# Substitutions in a minibinder against ADP-ribose pyrophosphatase

The target was ADP-ribose pyrophosphatase from Bacillales.

Target sequence: MANYVKELRSFVGSRPIILVGSTIAVFNDHKEILLQYRSDTRDWGLPGGAMELGESLEETAKRELFEETGLTATSIELIDVLSGEELYFKYPHGDEVYNVIALYIANEVSGKLVMNDGESLDLKYFSLEDLPSQLEGRAKIIIDKHFI

Starting binder sequence: SERDEELRALFRKVRRHLIEGDFRDPAAVERLWAAAREIVVGFPIEDFTDPEDFYAKEEAKELIIEVKRRGGGSEEDRRAIARLIELMEILIRR

Backbone model:
């Protein structure tokens, strides 16, 4: 629930905070990567989001994948932890964050793509050689480092 | 903008159904959910230069997931739906 971050902001204002989350790469049988077009930022990114209180990063990855795409991952593998200056983001309302992102790859998934969340405008598999021009910066970093 | 007016027109339709609707009917809840989702996804992040509006959208996004998961119809689902309507009004009035 977004209540934790809102409550934290009531104490610290817009100054930078650290926010931890998971991102998960899903490939189909044609080695195309699943991307989500997000209404907030109007760009394509990997499924994922912030961990909730009491949640493991693995649980976060599976929950966010299901909520955002309808897919259930039966097993996942941690392949990187991203952090540092390139994970900085400043929201239009002034709040600043440095993200720490656990990157997973899904070994097996089931289900059909559905958009049951309040963010996704489209879900699509892309060839790694024909990625969309509106690719979110963190997704570009991940793909360039691990999959190209 | 034309898009903003389209979303406001959709909200007026949703609100009319809410006044007349029976929230114990799962089909009515599903129709409300679909319309609420369309409104919530229609406002990009650059529209939220006020933190209160940004966090209203974030709460609405979570309620959309909760209402879909539970299917509606309980007293707690009715309160979640009422809260979601309240949040949509905040988003539309910006």
């Amino acid at each position: 629930m977004a209540n934790y971050v809102k409550e934290l902001r009531s104490f610290v204002g817009s100054r930078p905070i650290i926010l931890v989350g998971s991102t998960i790469a899903v490939f189909n049988d044609h080695k195309e990567i699943l991307l989500q077009y997000r209404s907030d930022t109007r760009d394509w990114g990997l499924p994922g989001g912030a961990m909730e209180l009491g949640e493991s990063l693995e649980e976060t990855a599976k929950r966010e994948l299901f909520e955002e795409t309808g897919l259930t991952a039966t097993s996942i593998e941690l392949i990187d932890v991203l952090s540092g200056e390139e994970l900085y983001f400043k929201y239009p309302h002034g709040d600043e964050v440095y993200n720490v992102i656990a990157l997973y790859i899904a070994n097996e998934v089931s289900g059909k793509l559905v958009m049951n969340d309040g963010e996704s405008l489209d879900l699509k598999y892309f060839s790694l050689e024909d990625l969309p021009s509106q690719l979110e910066g963190r997704a570009k970093i991940i793909i360039d480092k691990h999959f190209i | 903008s034309e898009r903003d007016e389209e979303l406001r027109a959709l909200f007026r339709k949703v609100r009319r159904h809410l006044i007349e609707g029976d929230f114990r009917d799962p089909a009515a809840v599903e129709r409300l959910w679909a319309a609420a989702r369309e409104i919530v996804v229609g406002f990009p992040i650059e529209d939220f230069t006020d933190p209160e509006d940004f966090y209203a959208k974030e709460e609405a996004k979570e309620l959309i997931i909760e209402v879909k998961r539970r299917g509606g119809g309980s007293e707690e689902d009715r309160r979640a739906i009422a809260r979601l309507i309240e949040l949509m009004e905040i988003l539309i009035r910006r």

All structures and effects on binding were computed rather than measured, reflecting how a structure prediction model judged the interface.

## Variant 1: P44T

The binder's loop residue P44 rested against target R42. With threonine there, the variant was predicted to bind much more tightly and became the parent sequence.

T44 still touched R42. The backbone hydrogen bond of binder V41 moved from target S39 to R42, and binder I45 reached target F89, while binder R37 lost target M115. Removing proline's rigid ring may have let the loop settle more favorably.

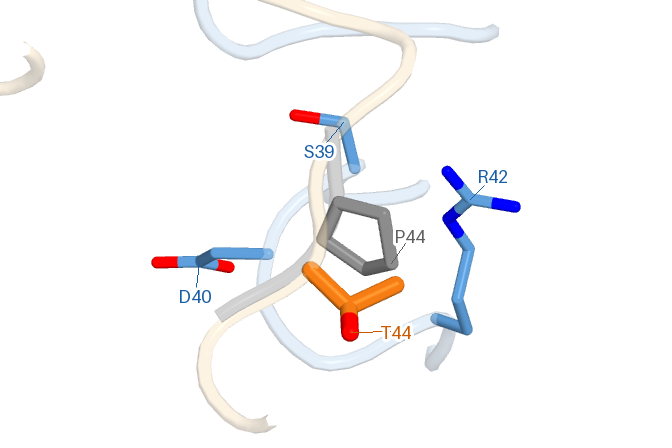
P44T, with the old side chain in gray, the new one in orange, and target S39, D40 and R42 in blue. In every panel, a dashed line is a polar contact in that particular model; a bond that most other predictions lack is treated as absent in the text.

## Variant 2: P51A

P51, in the binder's helix 3, packed against target H93. Alanine left predicted binding about the same and was not adopted. It also touched H93, so a small side chain appeared sufficient in this parent sequence.

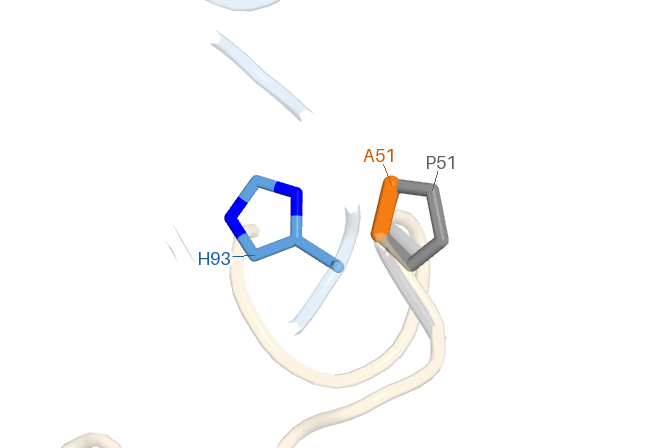
P51A beside target H93.

## Variant 3: E62D

Binder E62, in helix 3, lay against target A2 and hydrogen-bonded to its backbone. Aspartate was expected to make little difference, and the parent sequence stayed. The shorter acid lost the packing but kept the hydrogen bond, perhaps the more useful interaction.

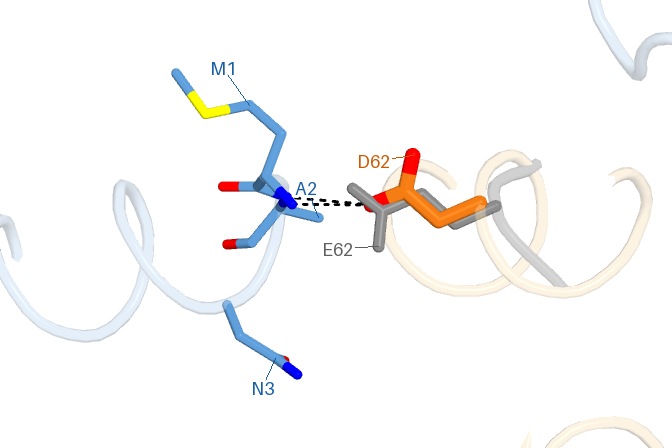
E62D near target M1, A2 and N3.

## Variant 4: R37Y

From helix 2, binder R37 formed a salt bridge with target D117 and hydrogen bonds to the backbone of D117 and S120. The tyrosine variant was predicted to bind far more weakly.

It could not be placed on the target with confidence, so its contacts were unknown. Tyrosine lacks arginine's positive charge and array of hydrogen bond donors, and the substitution probably removed an anchor.

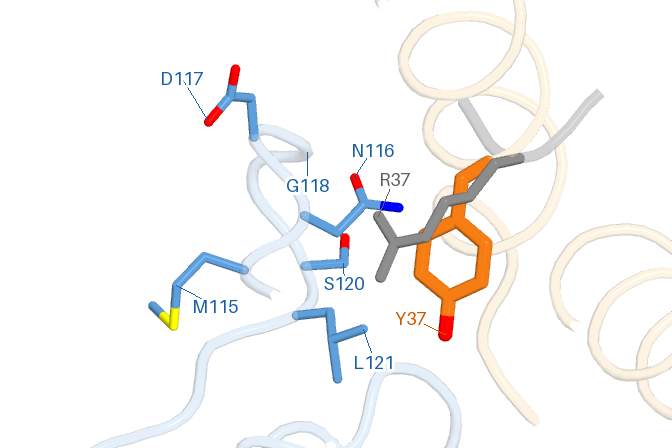
R37Y with target M115 through G118, S120 and L121.

## Variant 5: T44Q

Glutamine replaced the binder's loop residue T44, which touched target R42. This was expected to hurt greatly. Q44 still met R42, and the contacts offered no clear explanation. Threonine's short, branched side chain may have supported a loop shape that neither proline nor glutamine favored.

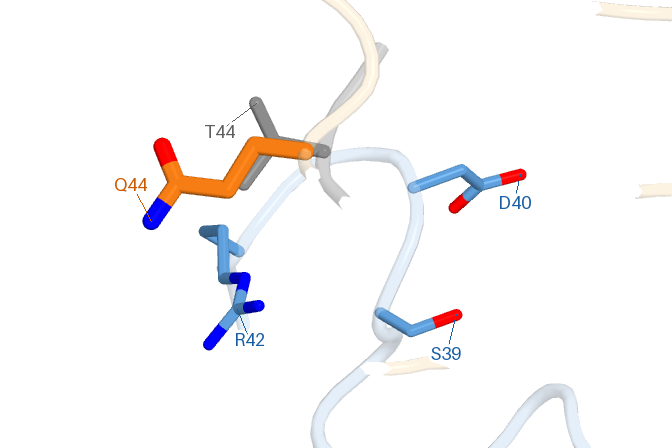
T44Q alongside target S39, D40 and R42.

## Variant 6: I64R

Binder I64, in helix 3, sat against target D117 and G118. With arginine, the design was predicted to bind more weakly.

R64 hydrogen-bonded to the D117 backbone, but binder R37 lost its hydrogen bond and salt bridge to that residue, and binder W33 left target N116. The new arginine seemed to compete with an existing anchor.

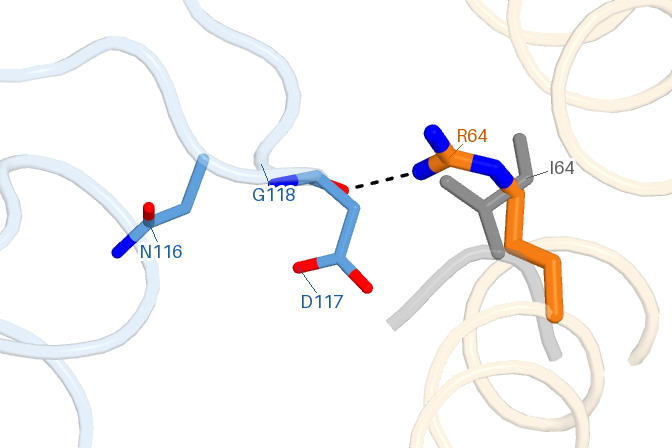
I64R facing target N116, D117 and G118.

## Variant 7: I65N

The next residue in binder helix 3, I65, packed against target E67 and D117. Asparagine was expected to hurt binding severely.

N65 traded that packing for a hydrogen bond to the backbone of target G118, and binder W33 lost target N116. Even acidic residues offer carbon atoms to pack against, and a polar bond apparently could not replace that fit.

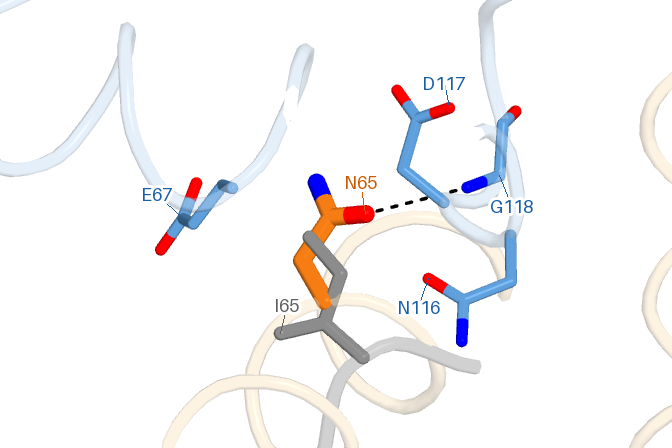
I65N among target E67, N116, D117 and G118.

## Variant 8: I65Y

Binder I65, with its contacts to target E67 and D117, was then changed to tyrosine. The prediction was weaker binding.

Y65 kept those partners and added target N116, but binder R37 lost its salt bridge and binder I64 lost target G118. The ring may have preserved packing better than asparagine while crowding its neighbors.

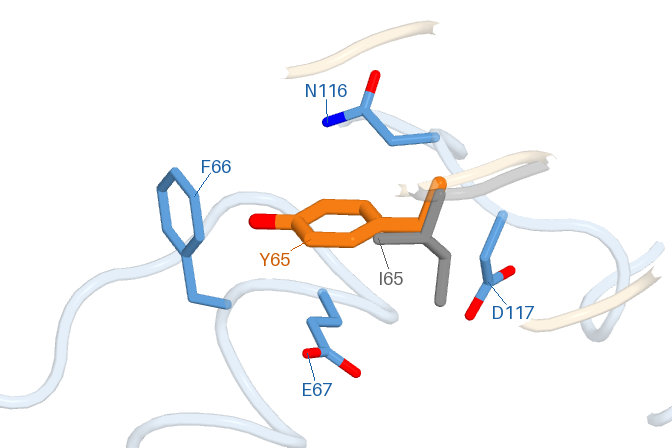
I65Y with target F66, E67, N116 and D117.

## Variant 9: M88L

M88, in the binder's helix 4, had no consistent contact with the target. The leucine variant was predicted to bind more tightly and became the parent sequence, now P44T+M88L.

L88 made no lasting target contact either, although binder Y55 gained packing against target R9. Leucine suits helices and is less flexible than methionine, so it may have helped indirectly by steadying the fold.

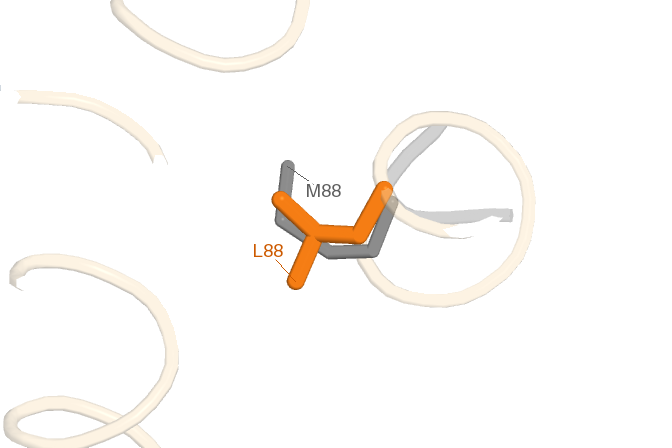
M88L, with no target residue close enough to draw.

## Variant 10: P51A

Binder P51, still against target H93, was changed to alanine in the new parent sequence. This time the substitution was expected to hurt.

A51 retained H93. Despite gains elsewhere, binder Y55 lost target R9, and binder I45 lost its packing on target D40. Alanine may have undone an arrangement that arrived with M88L, which would explain why it had been neutral earlier.

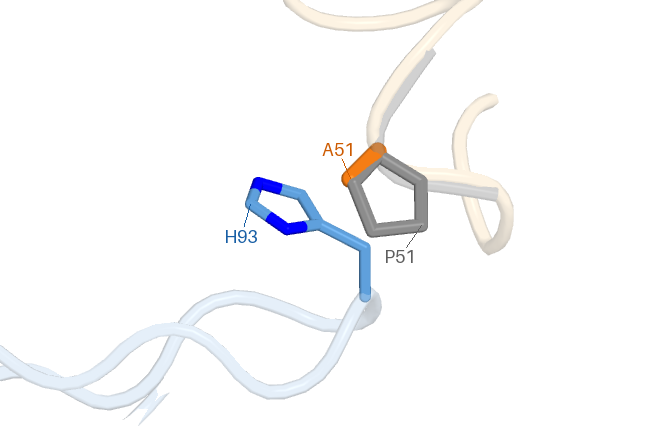
P51A next to target H93.

## Variant 11: V67I

Binder V67, in helix 3, had no regular partner on the target. Isoleucine left predicted binding essentially unchanged and was not carried forward. It gained no contacts, suggesting that the extra carbon was simply tolerated.

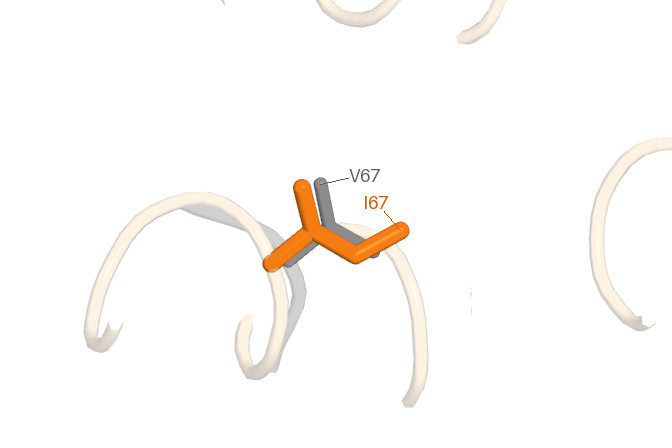
V67I, with no target residue within drawing range.

## Variant 12: F48L

The binder's loop residue F48 only grazed target P92 and H93. Leucine was expected to hurt binding. L48 brushed H93 alone, and binder Y55 lost target R9. The aromatic ring may have helped to position the loop and the helix after it.

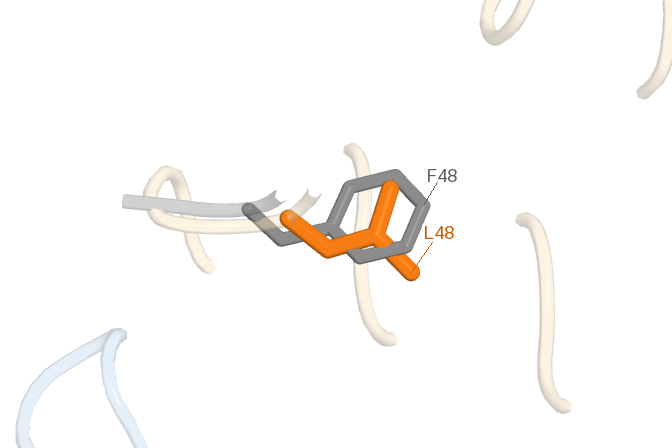
F48L, with no target residue near enough to show.

## Variant 13: K68T

Binder K68, in helix 3, leaned on target N116. The threonine variant was predicted to bind much more weakly.

T68 had no stable target contact, binder W33 lost N116, binder V40 lost target G118, and binder R37 lost its salt bridge. Lysine's reach probably helped keep this whole patch seated.

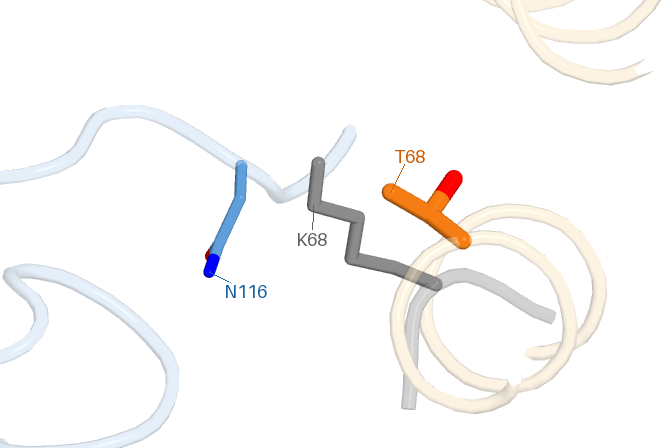
K68T near target N116.

## Variant 14: I64V

Valine shortened binder I64, which packed against target D117 and G118. Binding was predicted to weaken. V64 only skimmed target N116, D117 and G118. Together with the arginine result, this suggested a need for a nonpolar side chain just long enough to reach the target loop.

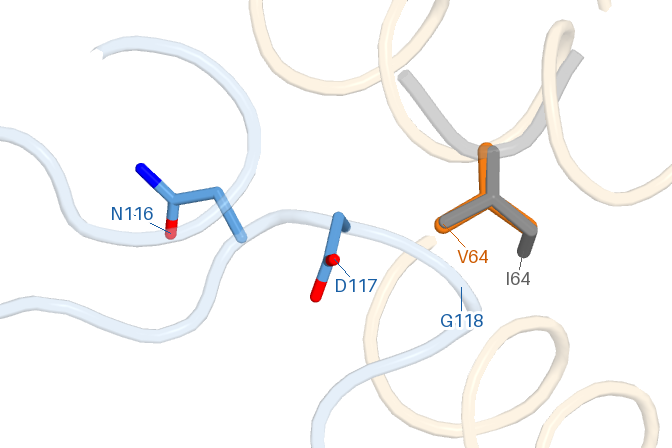
I64V beside target N116, D117 and G118.

## Variant 15: L63F

L63, in binder helix 3, made no sustained contact with the target. Phenylalanine was expected to hurt considerably.

F63 also lacked a steady partner. Among other shifts, binder V41 lost target E119, binder Y55 lost target V5, and binder R83 approached the similarly charged target K6. The bulkier ring may have disturbed how the binder's helices fitted together.

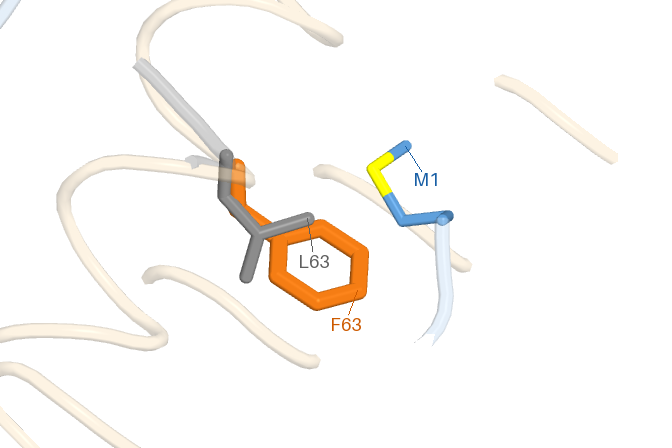
L63F with target M1.

## Variant 16: F43H

The binder's loop residue F43 lightly touched target S39, D40 and R42. Histidine gave a variant predicted to bind far more weakly.

H43 kept those faint contacts, but binder V41, Y55 and I64 lost their packing on target E119, R9 and D117, respectively. The more polar ring plausibly weakened the hydrophobic support behind the interface.

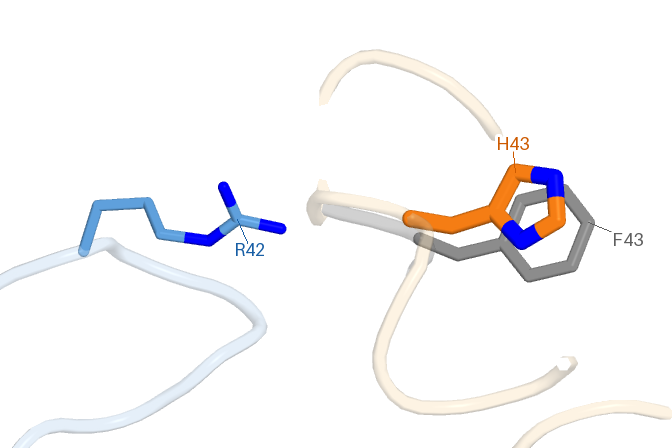
F43H beside target R42.

## The resulting design: P44T+M88L

The best design was variant 9. It was predicted to bind much more tightly than the starting binder, and its interface was modelled with confidence.

Final binder sequence: SERDEELRALFRKVRRHLIEGDFRDPAAVERLWAAAREIVVGFTIEDFTDPEDFYAKEEAKELIIEVKRRGGGSEEDRRAIARLIELLEILIRR

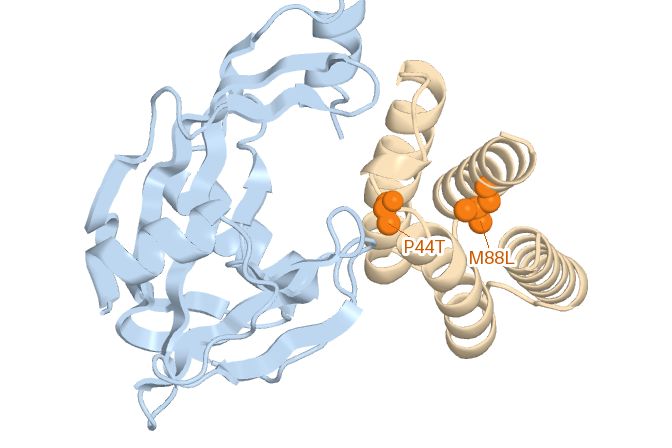
The final complex, with the target in pale blue, the binder in pale orange, and the side chains changed by P44T+M88L as orange spheres.

## What this target wants from a binder

The predictions favored a close fit to the target loop from M115 to L121. Binder R37 and K61 supplied positive charges for target D117 and E119, while binder W33, V40, V41, I64, I65 and the long K68 provided packing. Isoleucine was preferred to each alternative tried at 64 and 65.

Near target D40 and R42, the models favored threonine at binder position 44, flanked by backbone hydrogen bonds from V41 and I45. Binder P51 and the aromatic F54 covered the area around target H93, and binder Y55 met target V5, K6, R9 and D95, though neither aromatic was varied. Behind the interface, the preferred binder residues were phenylalanine at 43 and 48 and leucine at 63 and 88.

The predictions argued against replacing R37 or adding a rival arginine near it, shortening I64 or K68, making I65 polar or bulky, and assuming that a binder residue with little target contact could be changed freely.